# A nanobody against the ribosomal silencing factor RsfS

RsfS is a bacterial protein that keeps the two ribosomal subunits from joining. The target here was a clostridial RsfS, and the site spanned a face of its β-sheet, nearby loops and an adjoining helical stretch. All structures and binding outcomes were computed, not measured.

Target sequence: MQEKELALQATQILYDHRAQDILGLRVAHLTVVTDYLVIASGTNALHVRALQEYLEEELEKKGVVRRRVEGEASGRWVVLDYGSVIVHLFHPEERAYYRLERLWDDGQNRLELPFNEDELVRERV

Starting nanobody, numbered sequentially rather than by an antibody scheme: QVQLQESGGGLVQAGGSLRLSCAASRSIDSLDWMNWYRQPPGMQRELVATIASTGIITYADSVKGRFTISRDRARNTVYLQMNSLKPEDTGVYYCNAGRYYYLLPSADDYWGQGTQVTVSS

This is the structural model for those sequences.
């Protein structure tokens, strides 16, 4: 519906702009802070900043405006708060180090993504 | 600041068991995750097991069914029960723990000094 649709649209926008390792997680059963997490990586700091800008711009065209953003200056770890959906954008080094999804990914709560990002990333080797 | 101290390593025959402990100097309720890593001789450090504050537990495929991570909040301690040990399990085992800040792109993390596990055939 609205919350899940927003999460899916965020993942689609990130995919369209070549984000890597895109993951959507339903977390409403694990926390009261939000309903969905979207986690993705850019290929470098400039790409992370570009992904943030693309995401904000495309969602704003759909009438969805973020409540808050943190970390944008570094391009290494950016958090975008849309209320029911929180988006984490990582530089690949920070993604691998922190592995934020380990708090939330219970193996049963991944969103099904229409573009199958995990296979796309592996095929690029 | 959190200090982590591992114990329980040692020499054990293949097929044997060990229980590793990681004692934290502060309440583990303030931490979002605790991990066990290991570094086999001449290899890179690898994740073995994770327990998150949410209760989510994950294991590396190589240890599933043989190792069990657990915690004792009253003692501020996380355990790794290692059963059916193999020579391939030999390495230095590290405790790692930390926390994320709400809606900030920041985390604190802490590492222990490691405890040696040697599995002889």
């Amino acid at each position: 519906m609205q919350e899940k649709e927003l999460a899916l649209q965020a993942t689609q926008i990130l995919y369209d702009h070549r984000a890597q390792d895109i993951l959507g997680l339903r977390v409403a059963h694990l926390t009261v802070v939000t309903d969905y997490l979207v986690i993705a990586s850019g290929t470098n700091a400039l790409h992370v900043r570009a992904l943030q800008e693309y995401l904000e711009e495309e969602l704003e065209k759909k009438g969805v405006v973020r409540r808050r953003v943190e970390g944008e200056a570094s391009g290494r770890w950016v958090v975008l708060d849309y209320g029911s959906v929180i988006v984490h954008l990582f530089h690949p080094e920070e993604r691998a180090y922190y592995r934020l999804e380990r708090l939330w990914d219970d193996g049963q709560n991944r969103l099904e993504l229409p573009f199958n990002e995990d296979e796309l990333v592996r095929e690029r080797v | 600041q959190v200090q982590l101290q591992e114990s329980g390593g040692g020499l054990v025959q293949a097929g044997g068991s060990l229980r590793l402990s990681c004692a934290a100097s502060r309440s583990i309720d303030s931490l979002d995750w605790m991990n066990w890593y290991r570094q086999p001789p001449g290899m890179q450090r690898e994740l073995v097991a994770t327990i998150a504050s949410t209760g989510i537990i994950t294991y590396a495929d190589s240890v599933k069914g043989r190792f069990t991570i657990s915690r004792d909040r009253a003692r501020n301690t996380v355990y790794l029960q290692m059963n059916s040990l193999k020579p391939e399990d030999t390495g230095v085992y590290y405790c790692n723990a930390g926390r994320y800040y709400y809606l900030l792109p920041s985390a604190d993390d802490y590492w222990g000094q490691g405890t040696q596990v040697t599995v002889s055939s």

## The helical stretch

The first mutant combined I to F at binder position 56 with N to D at 96, and was predicted to bind far more weakly than the starting design. I56 had rested against target W104, D105 and D106, while N96 had no stable partner. The mutant could not be placed reliably, leaving the cause unresolved.

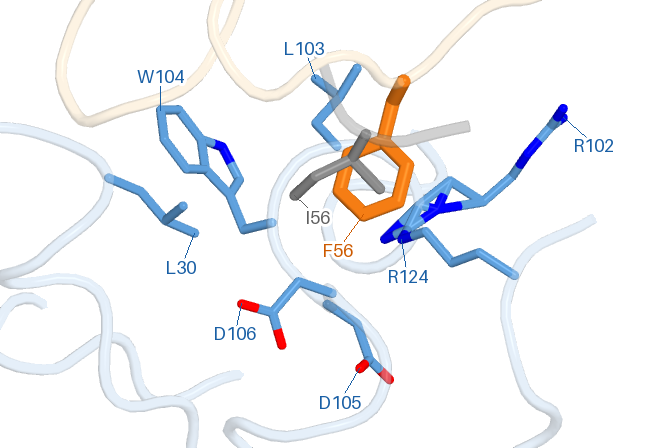
I to F at 56 near target W104, D105 and D106, with the old side chain gray, the new orange and target residues blue. Throughout, dashed lines are the polar contacts of just the one model drawn; the text goes by what most predictions agree on, which may be fewer bonds.

With G to Q at 98 and Y to F at 100, predicted binding was better, and this mutant became the current lead. Binder Q98 added a hydrogen bond to target Y97. F100 lost the tyrosine's bond to the target Y98 backbone but nestled among W77, Y98, L100 and L103, a hydrophobic pocket suited to phenylalanine. Binder Y102 also gained a backbone hydrogen bond to target H88, while CDR2 shed contacts.

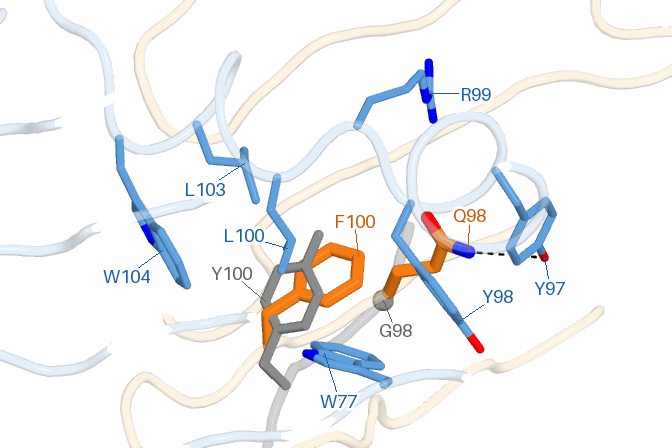
G to Q at 98 and Y to F at 100, with target W77, Y97, Y98 and L100.

After D to W at 32 and T to Q at 50, affinity was expected to fall far below the current lead's. Binder D32 had originally leaned on target L103, and T50 had grazed target R99. No dependable binding mode emerged to explain the loss.

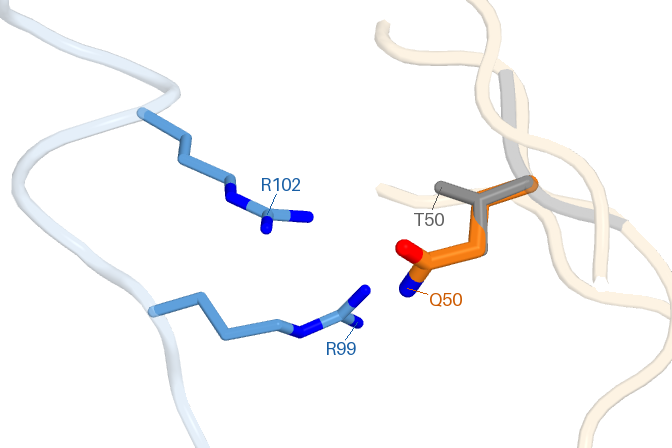
T to Q at 50, laid onto the earlier design's pose beside target R99 and R102.

## The sheet and the flanking arginines

A mutant carrying N to Y at 35 and Y to V at 102 was modelled as a weaker binder than the current lead. Binder Y35 lost a faint contact with target R99. V102 kept the backbone bond to target H88 and the contact with W104, but exchanged T31 and L37 for V33 and I86. Valine may have been too short to reach L37.

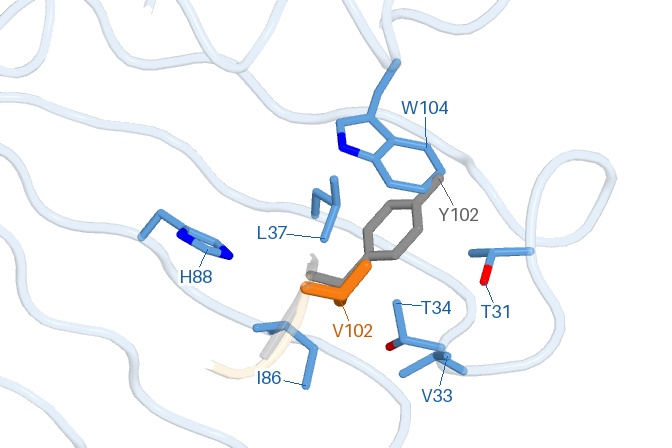
Y to V at 102, with target V33, L37, H88 and W104.

The form with T to R at 58 and L to I at 104 performed worse than the current lead in the prediction. Binder R58 brought a positive charge against target R102, which threonine had only brushed. Binder I104 loosened the leucine's contact with target E70. Either repulsion or poorer fit could have contributed.

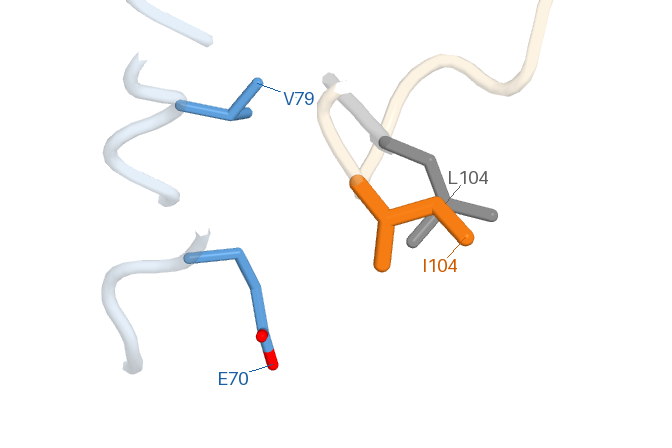
L to I at 104, beside target E70 and V79.

Swapping T to D at 58 and Y to I at 102 raised expected affinity, and both swaps were carried forward. Binder D58 formed a salt bridge with target R102, where arginine had met a like charge. Binder I102 lay against target V33, L37 and W104 and retained the backbone bond to H88. Charge pairing and hydrophobic fit plausibly both helped.

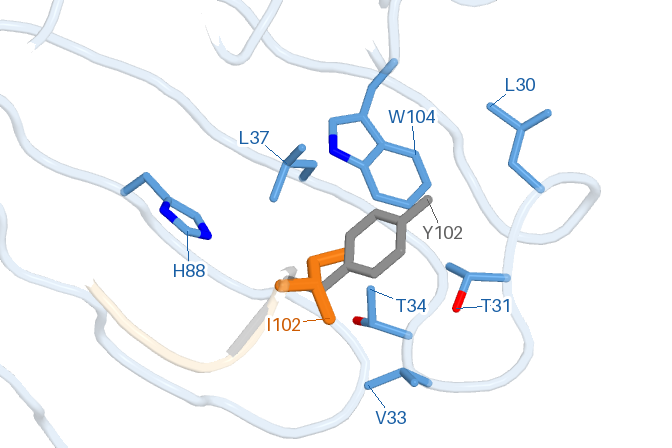
Y to I at 102, with target V33, L37, H88 and W104.

## The CDR3 tip and target Y97

The next mutant, with T to Y at 50, S to G at 53 and P to D at 105, was predicted to bind more strongly and became the current lead. Binder Y50 skimmed target R99 and R102, while G53 lost a faint contact with target L103. Binder D105 bonded to the target G71 backbone but left V79 and sat near the like charge of E70. Elsewhere, binder W33 gained a hydrogen bond to the target Y98 backbone, and N35 one to target R99, perhaps offsetting that repulsion.

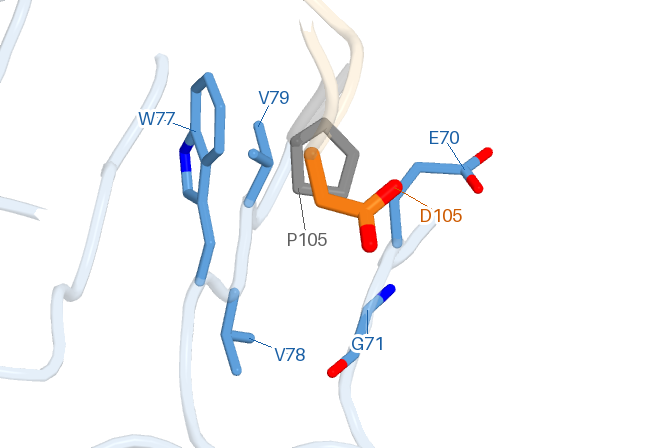
P to D at 105, with target E70, G71, W77 and V79.

With L to R at 104 and D to N at 109, modelled binding was far worse than the current lead's. Binder R104 left target E70, forming no salt bridge and only grazing W77, V79 and H88. N109 kept its hydrogen bond to target Y97 but lost the close packing, and binder Q98 lost its bond to that tyrosine.

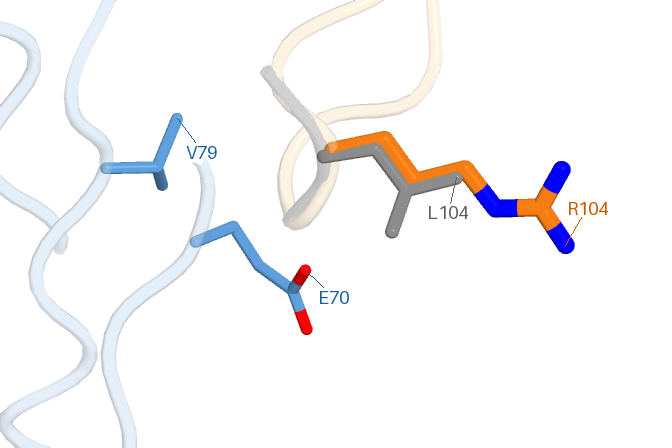
L to R at 104, beside target E70 and V79.

Changing D back to P at 105 and D to E at 109 increased predicted affinity, making this the current lead. Proline gave up the bond to target G71, but regained V79 and removed the like charge beside E70. Binder E109 held target Y97 as aspartate had, although Q98 lost its bond there. Relief of repulsion was a plausible, untested explanation.

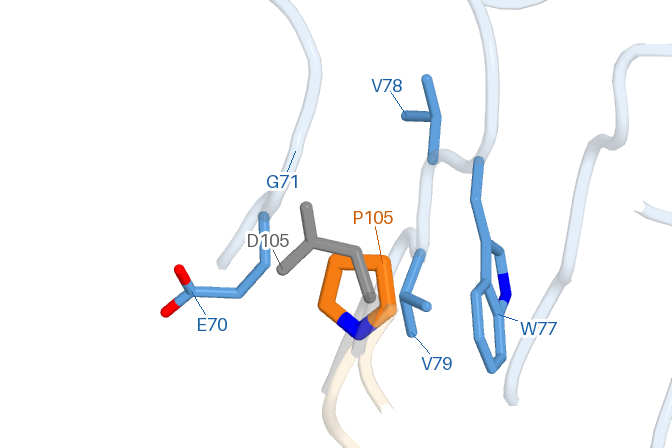
D to P at 105, with target E70, G71, W77 and V79.

## The hydrophobic patches and their rim

The mutant with I to L at 102 and L to R at 104 was predicted to be about as strong as the current lead, which stayed in place. Binder L102 kept the isoleucine's contacts and added target T31. R104 again left target E70, while binder L103 and P105 picked up target D81 and G71, respectively. Arginine at 104 was therefore tolerable in this setting.

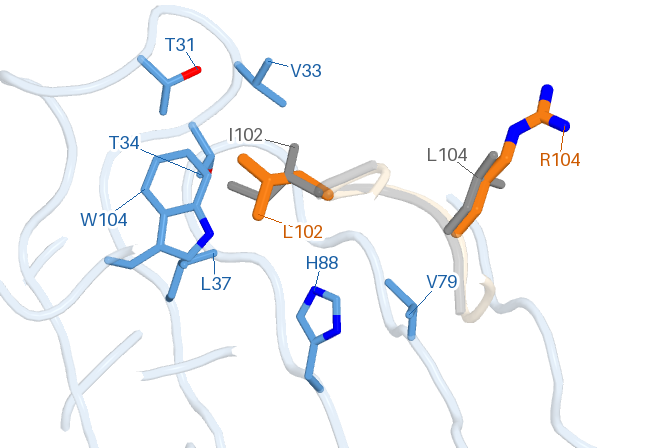
I to L at 102 and L to R at 104, with target T31, V33, L37 and V79.

Pairing F to Y at 100 with I to L at 102 gave far worse computed binding than the current lead. Both residues kept their partners, and binder Y100 regained its bond to the target Y98 backbone, though Y50 lost contact with target R99. The contacts explained little. Since L102 had just been tolerated, the hydroxyl at 100 was the likelier liability.

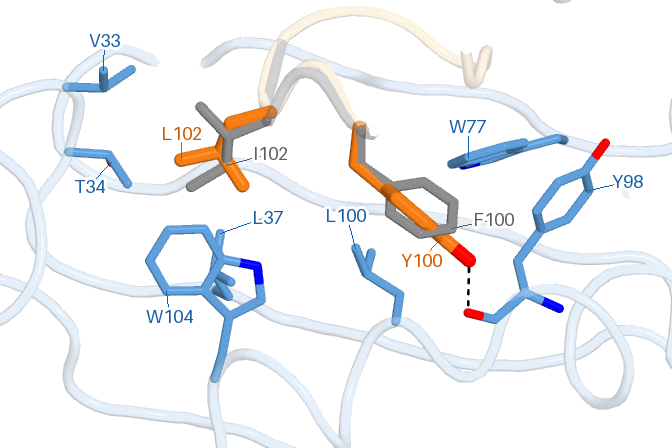
F to Y at 100 and I to L at 102, with target L37, W77, Y98 and W104.

With A to K at 52 and P to S at 105, binding was expected to drop steeply. Binder K52 bonded to the backbone of target R102 and L103, where alanine had made only slight contact. S105 bonded to target G71 but lost V79. Binder W33 and Y50 both lost contact with target R99, and W33 its bond to Y98, so the new bonds apparently did not repay the losses.

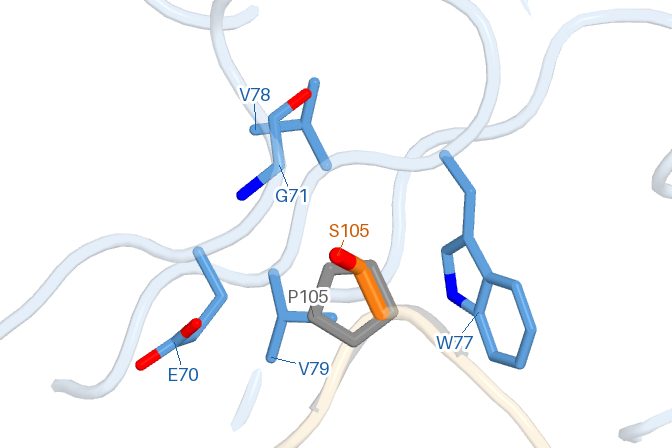
P to S at 105, with target E70, G71, W77 and V79.

A mutant bearing N to D at 35 and L to Q at 104 was modelled as much weaker than the current lead. Despite its complementary charge, binder D35 only grazed target R99, to which asparagine had hydrogen-bonded. Q104 lost the leucine's hold on target E70. Binder W33 and Y50 again slipped from R99, suggesting a wider disturbance.

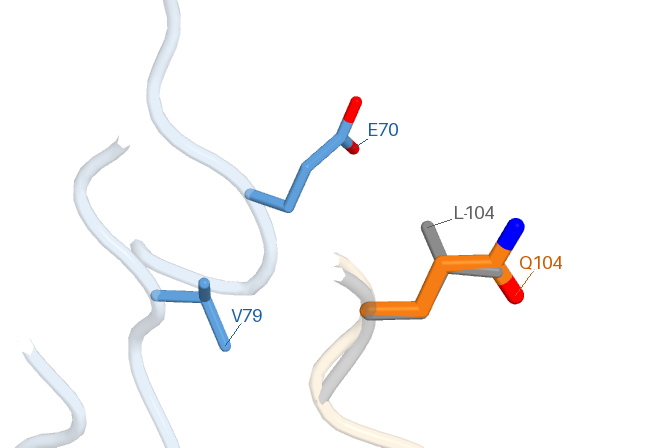
L to Q at 104, beside target E70 and V79.

The form with L to G at 103 and P to D at 105 fared far worse than the current lead in the prediction. Glycine removed the side chain that had covered target V33 and I86. Binder D105 again neighbored target E70, now without the G71 bond, and A107 left target Y98. Lost hydrophobic burial probably compounded the repulsion.

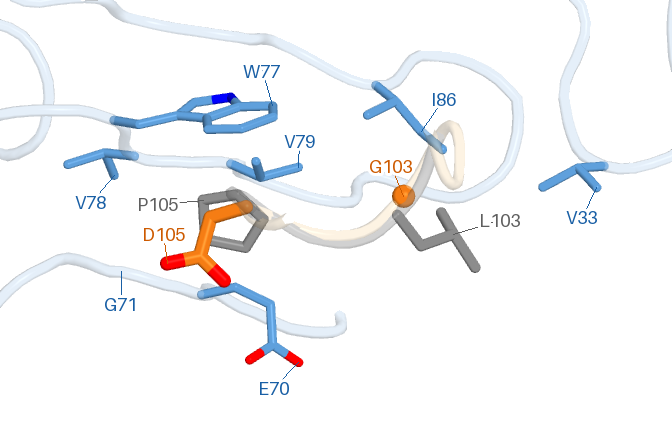
L to G at 103 and P to D at 105, with target V33, E70, V79 and I86.

Once Q to R at 98 and L to N at 104 were introduced, expected affinity fell sharply. Binder R98 lay against target Y97 and bonded to it, where glutamine had become only a loose neighbor. However, N104 made only glancing contacts around target E70, and the hydrogen bonds from binder W33 and N35 disappeared, possibly outweighing that gain.

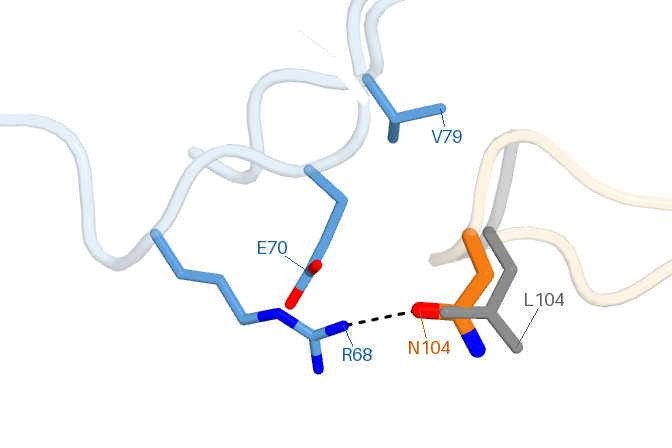
L to N at 104, with target R68, E70 and V79.

The mutant with S to L at 106 and A to I at 107 was predicted to bind much more weakly than the current lead. Binder L106 skimmed target W77 as serine had, and I107 met target Y98 as alanine had. The added bulk found no new partners, but the contacts did not account for the loss.

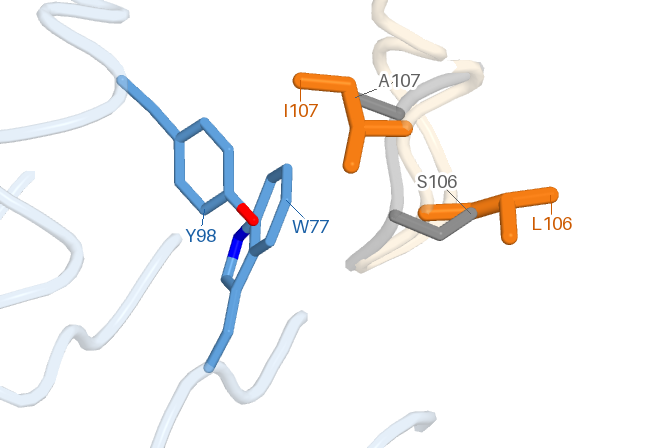
S to L at 106 and A to I at 107, with target W77 and Y98.

## The whole interface

The best design carried Y50, G53, D58, Q98, F100, I102 and E109. It had a confidently modelled interface and was predicted to bind far better than the starting nanobody.

Final sequence: QVQLQESGGGLVQAGGSLRLSCAASRSIDSLDWMNWYRQPPGMQRELVAYIAGTGIIDYADSVKGRFTISRDRARNTVYLQMNSLKPEDTGVYYCNAQRFYILLPSADEYWGQGTQVTVSS

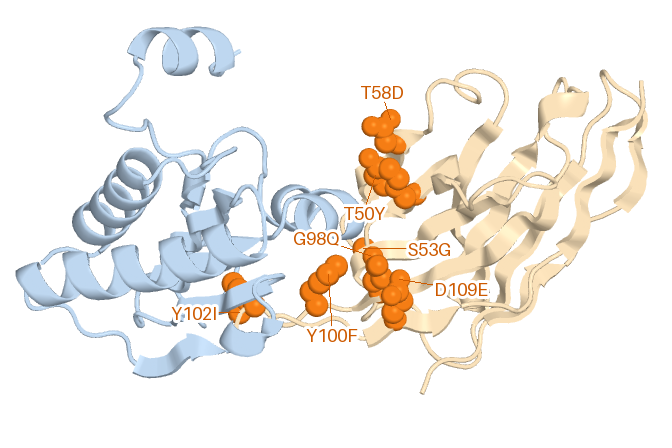
The final complex, with the target pale blue, the binder pale orange and side chains differing from the start as orange spheres.

Because swaps came in groups, individual preferences remained inferences. The predictions favored a hydrophobic CDR3: phenylalanine at 100 among target W77, Y98, L100 and L103; isoleucine at 102 against V33, L37 and W104, its backbone bonded to H88; leucine at 103 over V33 and I86; and leucine at 104 and proline at 105 beside E70.

Around this core, they favored aspartate at binder 58 opposite target R102, glutamate at 109 against Y97, and W33, N35 and Y50 around R99. Features to avoid, on these predictions, were a positive charge at 58, loss of the side chain at 103, extra bulk at 106 and 107 together, and new hydrogen bonds gained at the expense of the network around target R99.